The target is a 4'-phosphopantetheinyl transferase domain-containing protein from the Terrabacteria group. The site is a helix and the strand beside it, which a 70-residue minibinder meets mainly with its own third strand.

Target sequence: MAARFAAKEAVMKALGVGLGNVRFREIEVTKDSSGRPSLTLHGTAAQLAADTGVRRWHLSLSHTSTVAEALVIAE

Starting binder: MPKRIESVSIEASRGDDGRPILRADIAYIDETGGRRRLVIVILGADDSDPESIERLVERVVEAIRRILSQ

Here is the predicted structure of the unmutated complex.
């Protein structure tokens, strides 16, 4: 749960925007067929990613007992 | 073109629910001249906690080494 929020924050920063430009629900954290976390962007977020030339996203999630961590690469 | 780091920034903030956030943003240029961004977010980590800052810095150094060694 908390790691999904961290991932959405990371995507917004990778795109250079805040909540006013893109909504959290437009950034979806899902699992692929192998169970690994993945990103799907919708609406304005998808448009912005395309406009800035992002072709692919890498996502890694982890957590400890006290913190949640997300690493996002925009390619 | 040689790979290079353009900038590294670290900031502390709070989410809408008041939870502390530590964030690092690494901008770099890949071998083709393409601009890339790597962002690390740690949710629940406070900027007044030295161990949390150290953890983020270690992650950043690790990320930079991987970027430059590829």
């Amino acid at each position: 749960m908390a790691a999904r929020f961290a991932a959405k924050e990371a995507v917004m920063k990778a795109l250079g925007v805040g909540l006013g430009n893109v909504r959290f629900r437009e950034i979806e954290v899902t699992k692929d067929s192998s169970g690994r976390p993945s990103l799907t962007l919708h609406g304005t977020a998808a448009q912005l990613a395309a406009d800035t030339g992002v072709r692919r996203w890498h996502l890694s999630l982890s957590h400890t007992s006290t913190v949640a961590e997300a690493l996002v690469i925009a390619e | 073109m040689p790979k290079r780091i353009e900038s590294v920034s670290i900031e502390a903030s709070r989410g809408d629910d008041g939870r502390p956030i530590l964030r690092a943003d690494i901008a770099y240029i890949d071998e083709t001249g393409g601009r890339r961004r790597l962002v690390i977010v740690i949710l629940g980590a406070d900027d007044s906690d030295p161990e949390s800052i150290e953890r983020l810095v270690e992650r950043v150094v690790e990320a930079i080494r991987r970027i430059l060694s590829q």

All structures and binding changes here are computed, not measured. Each variant mutates the best binder so far, called the reference, which changes only when a variant beats it.

## V41T/R59H

Binder Val41 packs on target Ala6, Glu9 and Ala10, while binder Arg59 forms a salt bridge with target Glu69. Does predicted binding drop with V41T/R59H?

Yes, it drops. Of those three packing partners, the more polar Thr41 keeps only Ala6, and His59 hydrogen-bonds to Glu69. Either mutation could be responsible.

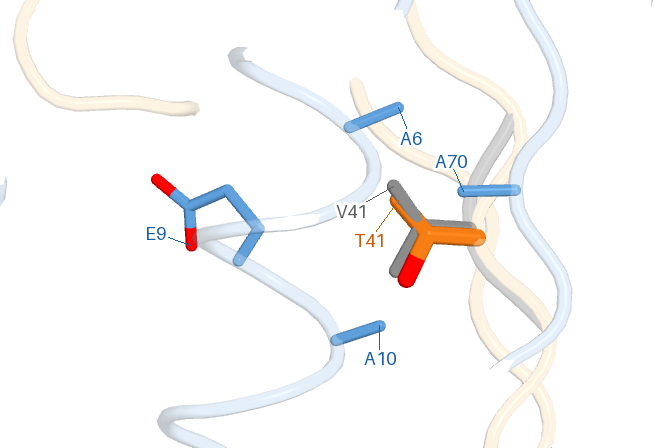
V41T beside target Ala6, Glu9, Ala10 and Ala70, with the old side chain gray, the new one orange and the target's residues blue. Only one of the repeated predictions is pictured each time, with dashes for its possible hydrogen bonds; the text goes by what most predictions agree on, which may be fewer bonds.

## E11M/R36L

Binder Glu11 pairs with target Lys13, and binder Arg36 rests on target Glu75, near the target's like-charged Arg55. Does E11M/R36L improve modelled binding?

No, it stays about the same. Met11 has no steady contact, while Leu36 still packs on Glu75. The salt bridge may be dispensable, or its loss offset by removing a repulsion.

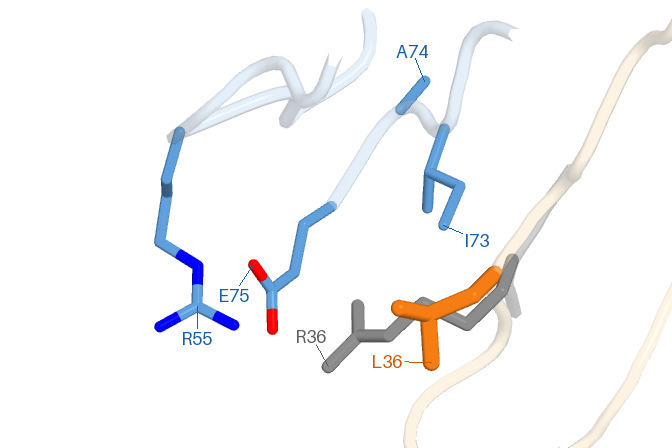
R36L with target Arg55, Ile73, Ala74 and Glu75.

## R37Y/G44M

Binder Arg37 packs on target Ala14, and binder Gly44 grazes target Thr66 and Val67. Would R37Y/G44M make a better binder?

Probably not; the prediction is worse. Tyr37 keeps the backbone hydrogen bond to target Ala74 but leaves Ala14, and Met44 only brushes Thr66. Lost packing or a stiffer loop could explain it.

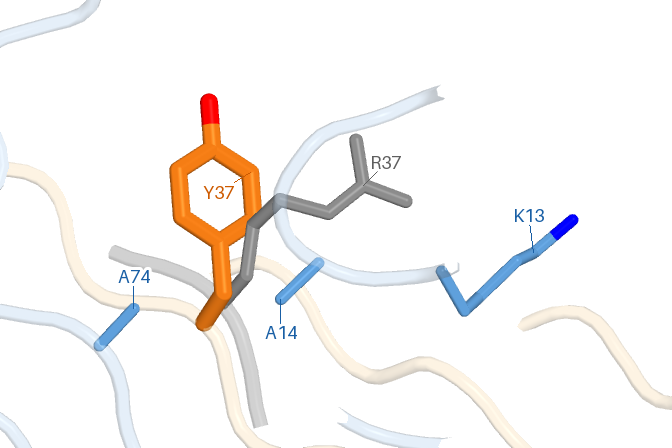
R37Y with target Lys13, Ala14 and Ala74.

## V39A/R59T

Binder Val39 sits against target Ala10, Lys13 and Ala14, and Arg59 pairs with target Glu69. Where does V39A/R59T stand?

Behind the reference in predicted binding. Ala39 reaches only Ala10, and Thr59 hydrogen-bonds to Glu69. An underfilled space against the helix is a plausible cause, though the mutations are not separated.

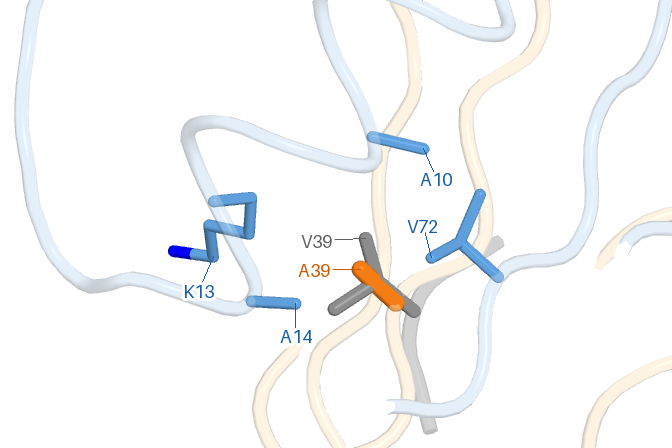
V39A with target Ala10, Lys13, Ala14 and Val72.

## V41A/L43R

Binder Val41 and Leu43 both face the target helix, with Leu43 on its Ala2. Is V41A/L43R likely to strengthen binding?

No, it is predicted to weaken it. Ala41 packs only on target Ala10, and Arg43 shifts to target Phe5. Both backbone hydrogen bonds survive, which points to poorer side-chain fit at one or both positions.

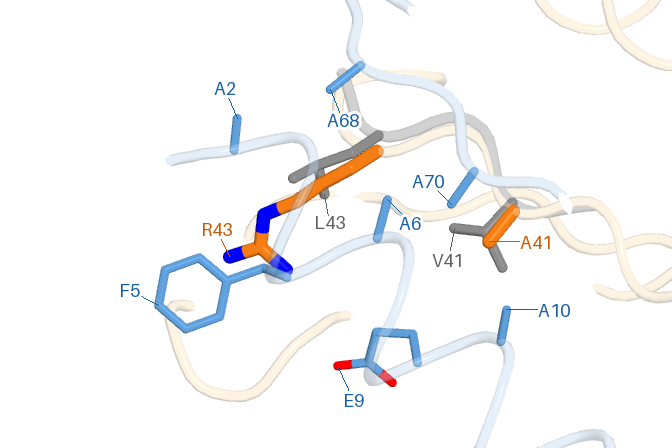
V41A/L43R with target Ala2, Phe5, Ala6, Glu9 and Ala10.

## V39I

Binder Val39 touches the helix and hydrogen-bonds through its backbone to target Val72. Does V39I bind more tightly?

No, computed binding is essentially unchanged. Ile39 packs on target Ala14 and bonds to target Ala74 instead, suggesting the strand has slipped along its partner to no net benefit.

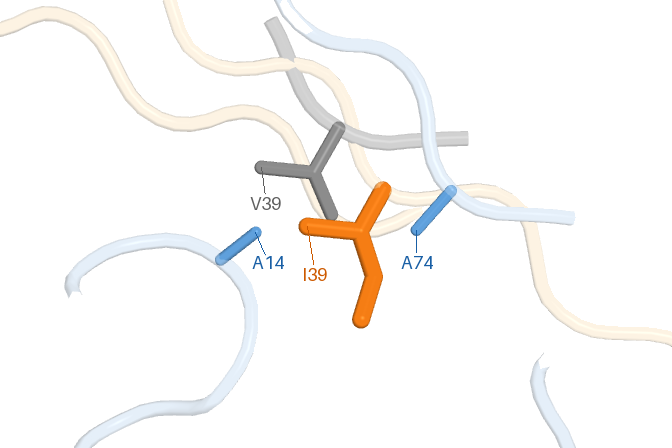
V39I with target Ala14 and Ala74, the old binder laid onto the new pose.

## I42G

Binder Ile42 packs on Val67 and Glu69 of the target. Does predicted binding fall with I42G?

No, it rises, and this variant becomes the reference. Gly42 hardly touches the target, but binder Ile40 now reaches Glu69. Isoleucine branches right next to the backbone and may have been an awkward fit here.

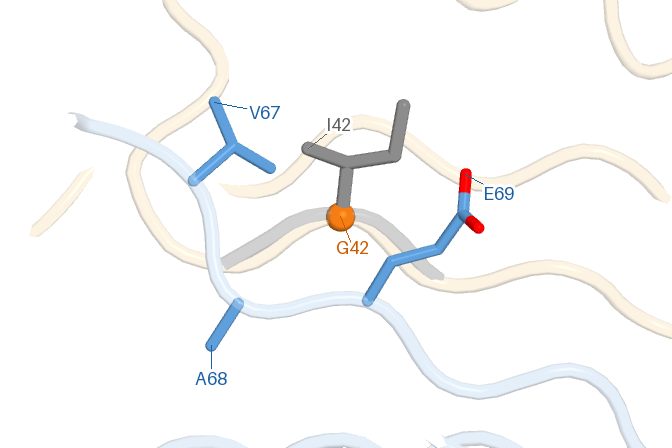
I42G with target Val67, Ala68 and Glu69.

## R19N

Binder Arg19, on the second strand, just brushes target Ala2. Does R19N help?

No, modelled binding holds about steady. Asn19 makes no lasting contact, and binder Arg23 loses its salt bridge to target Glu9. Neither interaction seems to contribute much.

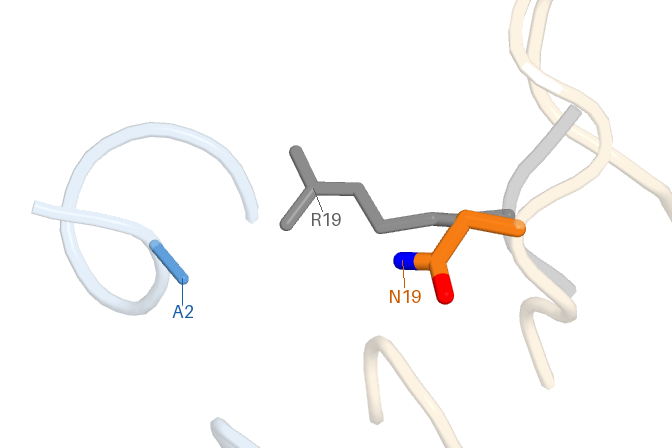
R19N near target Ala2.

## L38F

Binder Leu38 lies against Leu71 and Ile73 on the target strand. Would L38F be an improvement?

Probably not; the prediction is far worse. Phe38 touches the same residues, so contacts alone do not explain the drop. A rigid ring may fit this aliphatic patch poorly.

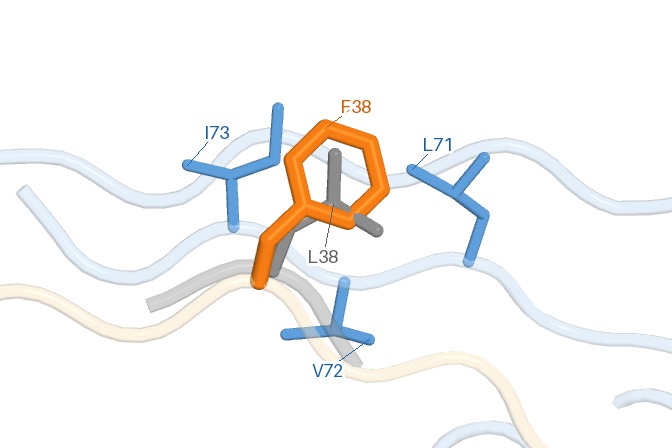
L38F with target Leu71, Val72 and Ile73.

## R59Y

Arg59, on the binder's helix, packs against target Glu69 and balances its charge. How does R59Y compare with the reference?

It falls behind in the prediction. The binder adopts a different pose, with Tyr59 only skimming target Ser62, Glu69 and Leu71. The bulky ring may disturb docking.

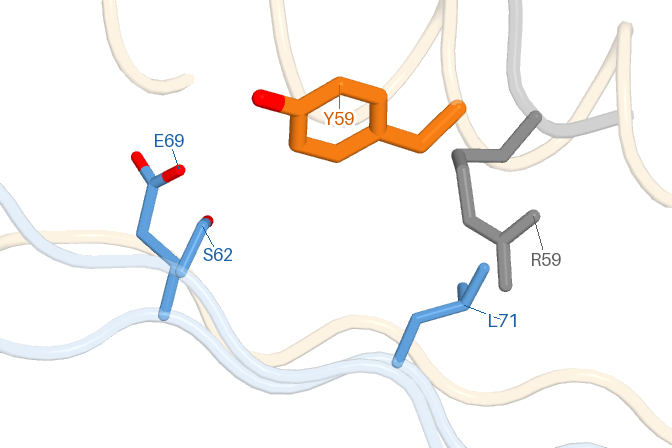
R59Y with target Ser62, Glu69 and Leu71, the old binder laid onto the new pose.

## V41I

Binder Val41 nestles among target Ala6, Glu9 and Ala10. Is V41I likely to strengthen binding?

No, it is predicted to weaken it greatly. Ile41 keeps those partners, but binder Leu43 loses target Ala2. One extra carbon may be enough to prop the strand away from the helix.

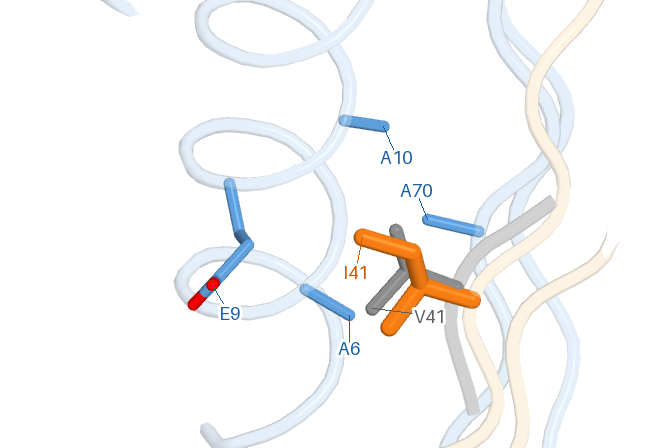
V41I with target Ala6, Glu9, Ala10 and Ala70.

## G42M

Binder Gly42 makes only glancing contact with target Val67, Ala68 and Glu69. Does G42M bind more tightly?

Yes, in the model it does, and it becomes the reference. Met42 packs on Glu69, taking over from binder Ile40 and Arg59. Unbranched and flexible, methionine may supply contact without the crowding suspected for isoleucine.

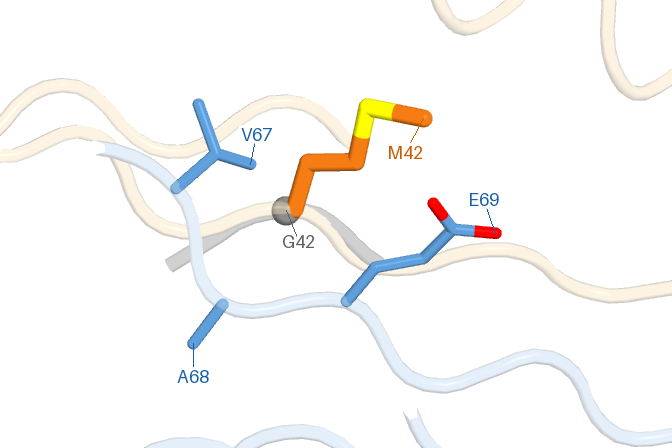
G42M with target Val67, Ala68 and Glu69.

## R23A/V39I

Binder Arg23 forms a salt bridge with target Glu9, and Val39 packs on target Ala10, Lys13 and Ala14. Does predicted binding go down with R23A/V39I?

No, it goes up, and both mutations carry forward. Ala23 packs on Lys13, Ile39 keeps valine's partners, and binder Arg37 gains hydrogen bonds to the backbone of Lys13 and Ala14. Removing a long, positive side chain near Lys13 may let the binder settle closer. V39I alone was neutral in an earlier background, but R23A is never tested alone, so the credit stays with the pair.

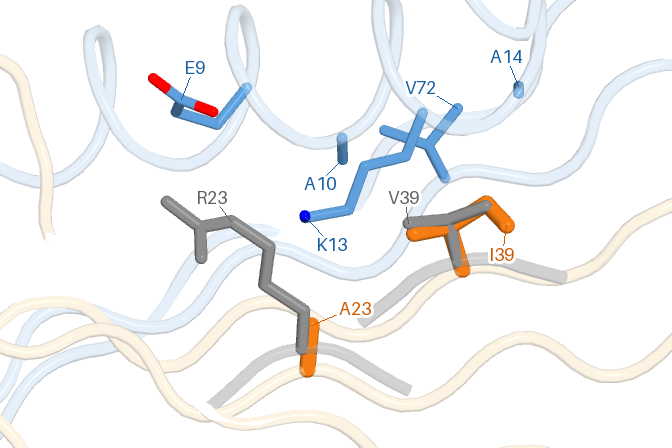
R23A/V39I with target Glu9, Ala10, Lys13, Ala14 and Val72.

## I40K

Binder Ile40 packs on target Glu69 and Leu71. Does I40K improve modelled binding?

No, it is far worse, and the binder can no longer be placed with confidence. Lysine might seem a match for Glu69, but a charge here probably spoils the nonpolar contact with Leu71.

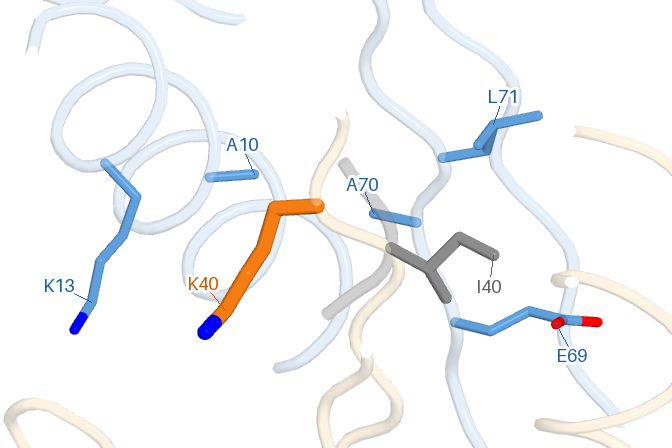
I40K with target Ala10, Lys13, Glu69, Ala70 and Leu71.

## R36P/R55Y

Binder Arg36 now forms a salt bridge with target Glu75, and the binder's own Arg55 grazes target Val67. Would R36P/R55Y do better?

Probably not; it looks far worse in the model. The pose shifts, and although Tyr55 reaches target Thr64 and Glu69, Pro36 has no steady contact and binder Arg37 loses its hydrogen bonds to the target. Proline suits strands poorly, making it a suspect, though Tyr55 may also contribute.

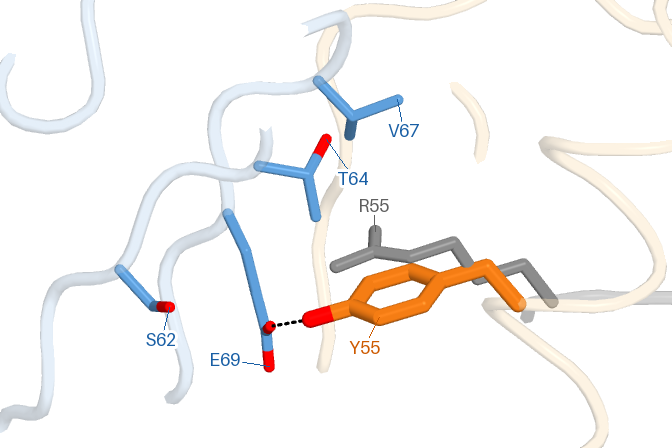
R55Y with target Ser62, Thr64, Val67 and Glu69.

## R55D

Binder Arg55 has only that light contact with target Val67. Where does R55D stand?

Behind the reference, by prediction. Asp55 has no stable target contact, and some packing loosens, including binder Ile40 on target Glu69. The cause is unclear, but added negative charge may be unwelcome on the side facing that glutamate.

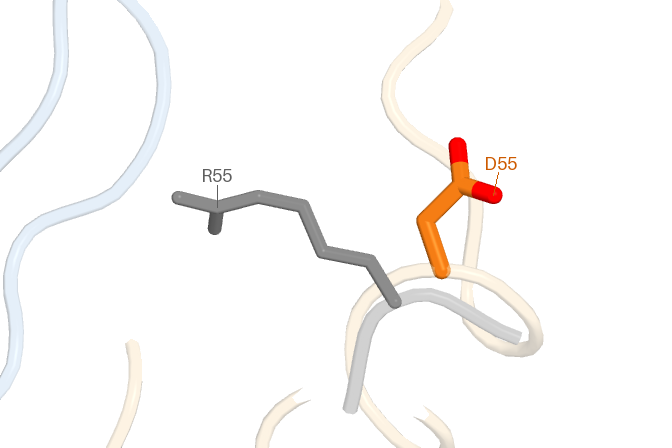
R55D, with the old binder laid onto the new pose and no target residue close enough to draw.

## R59L

Binder Arg59 still makes its salt bridge to target Glu69. Is R59L likely to strengthen binding?

No, it is predicted to be neutral. Leu59 scarcely meets Glu69, while binder Leu43 gains packing on target Phe5 and Ala6. The bridge appears expendable here, so its loss alone may not explain the earlier setbacks involving position 59.

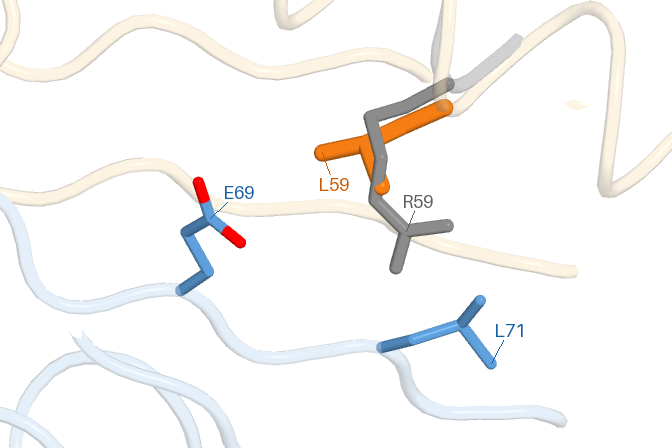
R59L with target Glu69 and Leu71.

## I39N

Binder Ile39 covers target Ala10, Lys13 and Ala14. Does I39N bind more tightly?

No, computed binding is weaker. Asn39 keeps the same neighbors, but binder Arg37 loses its hydrogen bond to Ala14. A polar amide probably gains too little from this largely nonpolar spot to repay shedding its water.

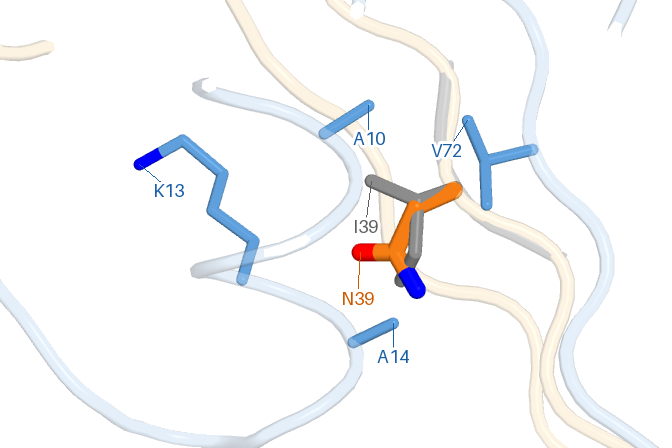
I39N with target Ala10, Lys13, Ala14 and Val72.

## What this target wants

The best design carries R23A/V39I/I42M relative to the start. It is predicted to bind far better, with a confidently modelled interface.

Final binder: MPKRIESVSIEASRGDDGRPILAADIAYIDETGGRRRLIIVMLGADDSDPESIERLVERVVEAIRRILSQ

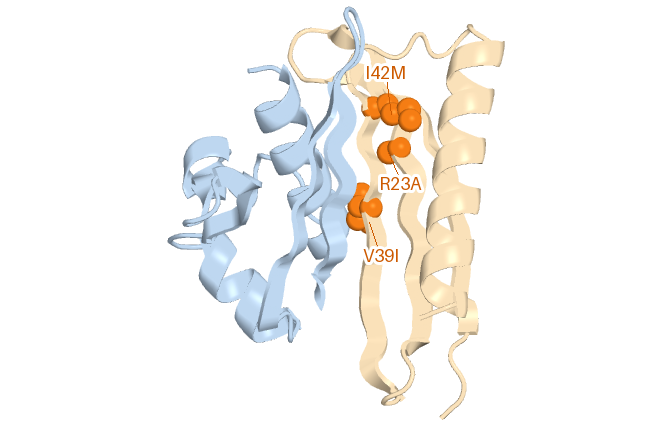
The final complex, with the target pale blue, the binder pale orange and the side chains that differ from the start as orange spheres.

The predictions favor a binder strand that pairs with the target's, with backbone hydrogen bonds from binder positions 37, 39, 41 and 43 to target Ala74, Val72, Ala70 and Ala68.

Facing the target helix, they favor closely sized nonpolar side chains: valine at binder position 41 and isoleucine or valine at 39. The best design also has Leu43, Arg37 reaching the helix backbone, and a small Ala23 alongside Ile39. On the strand's other face, they favor Leu38 and Ile40 over target Leu71, and flexible methionine at 42.

Salt bridges look more negotiable than this packing. The changes to avoid, according to the predictions, are extra bulk at binder position 38 or 41, asparagine at 39, lysine at 40, aspartate at 55, tyrosine at 59 and, less certainly, proline at 36.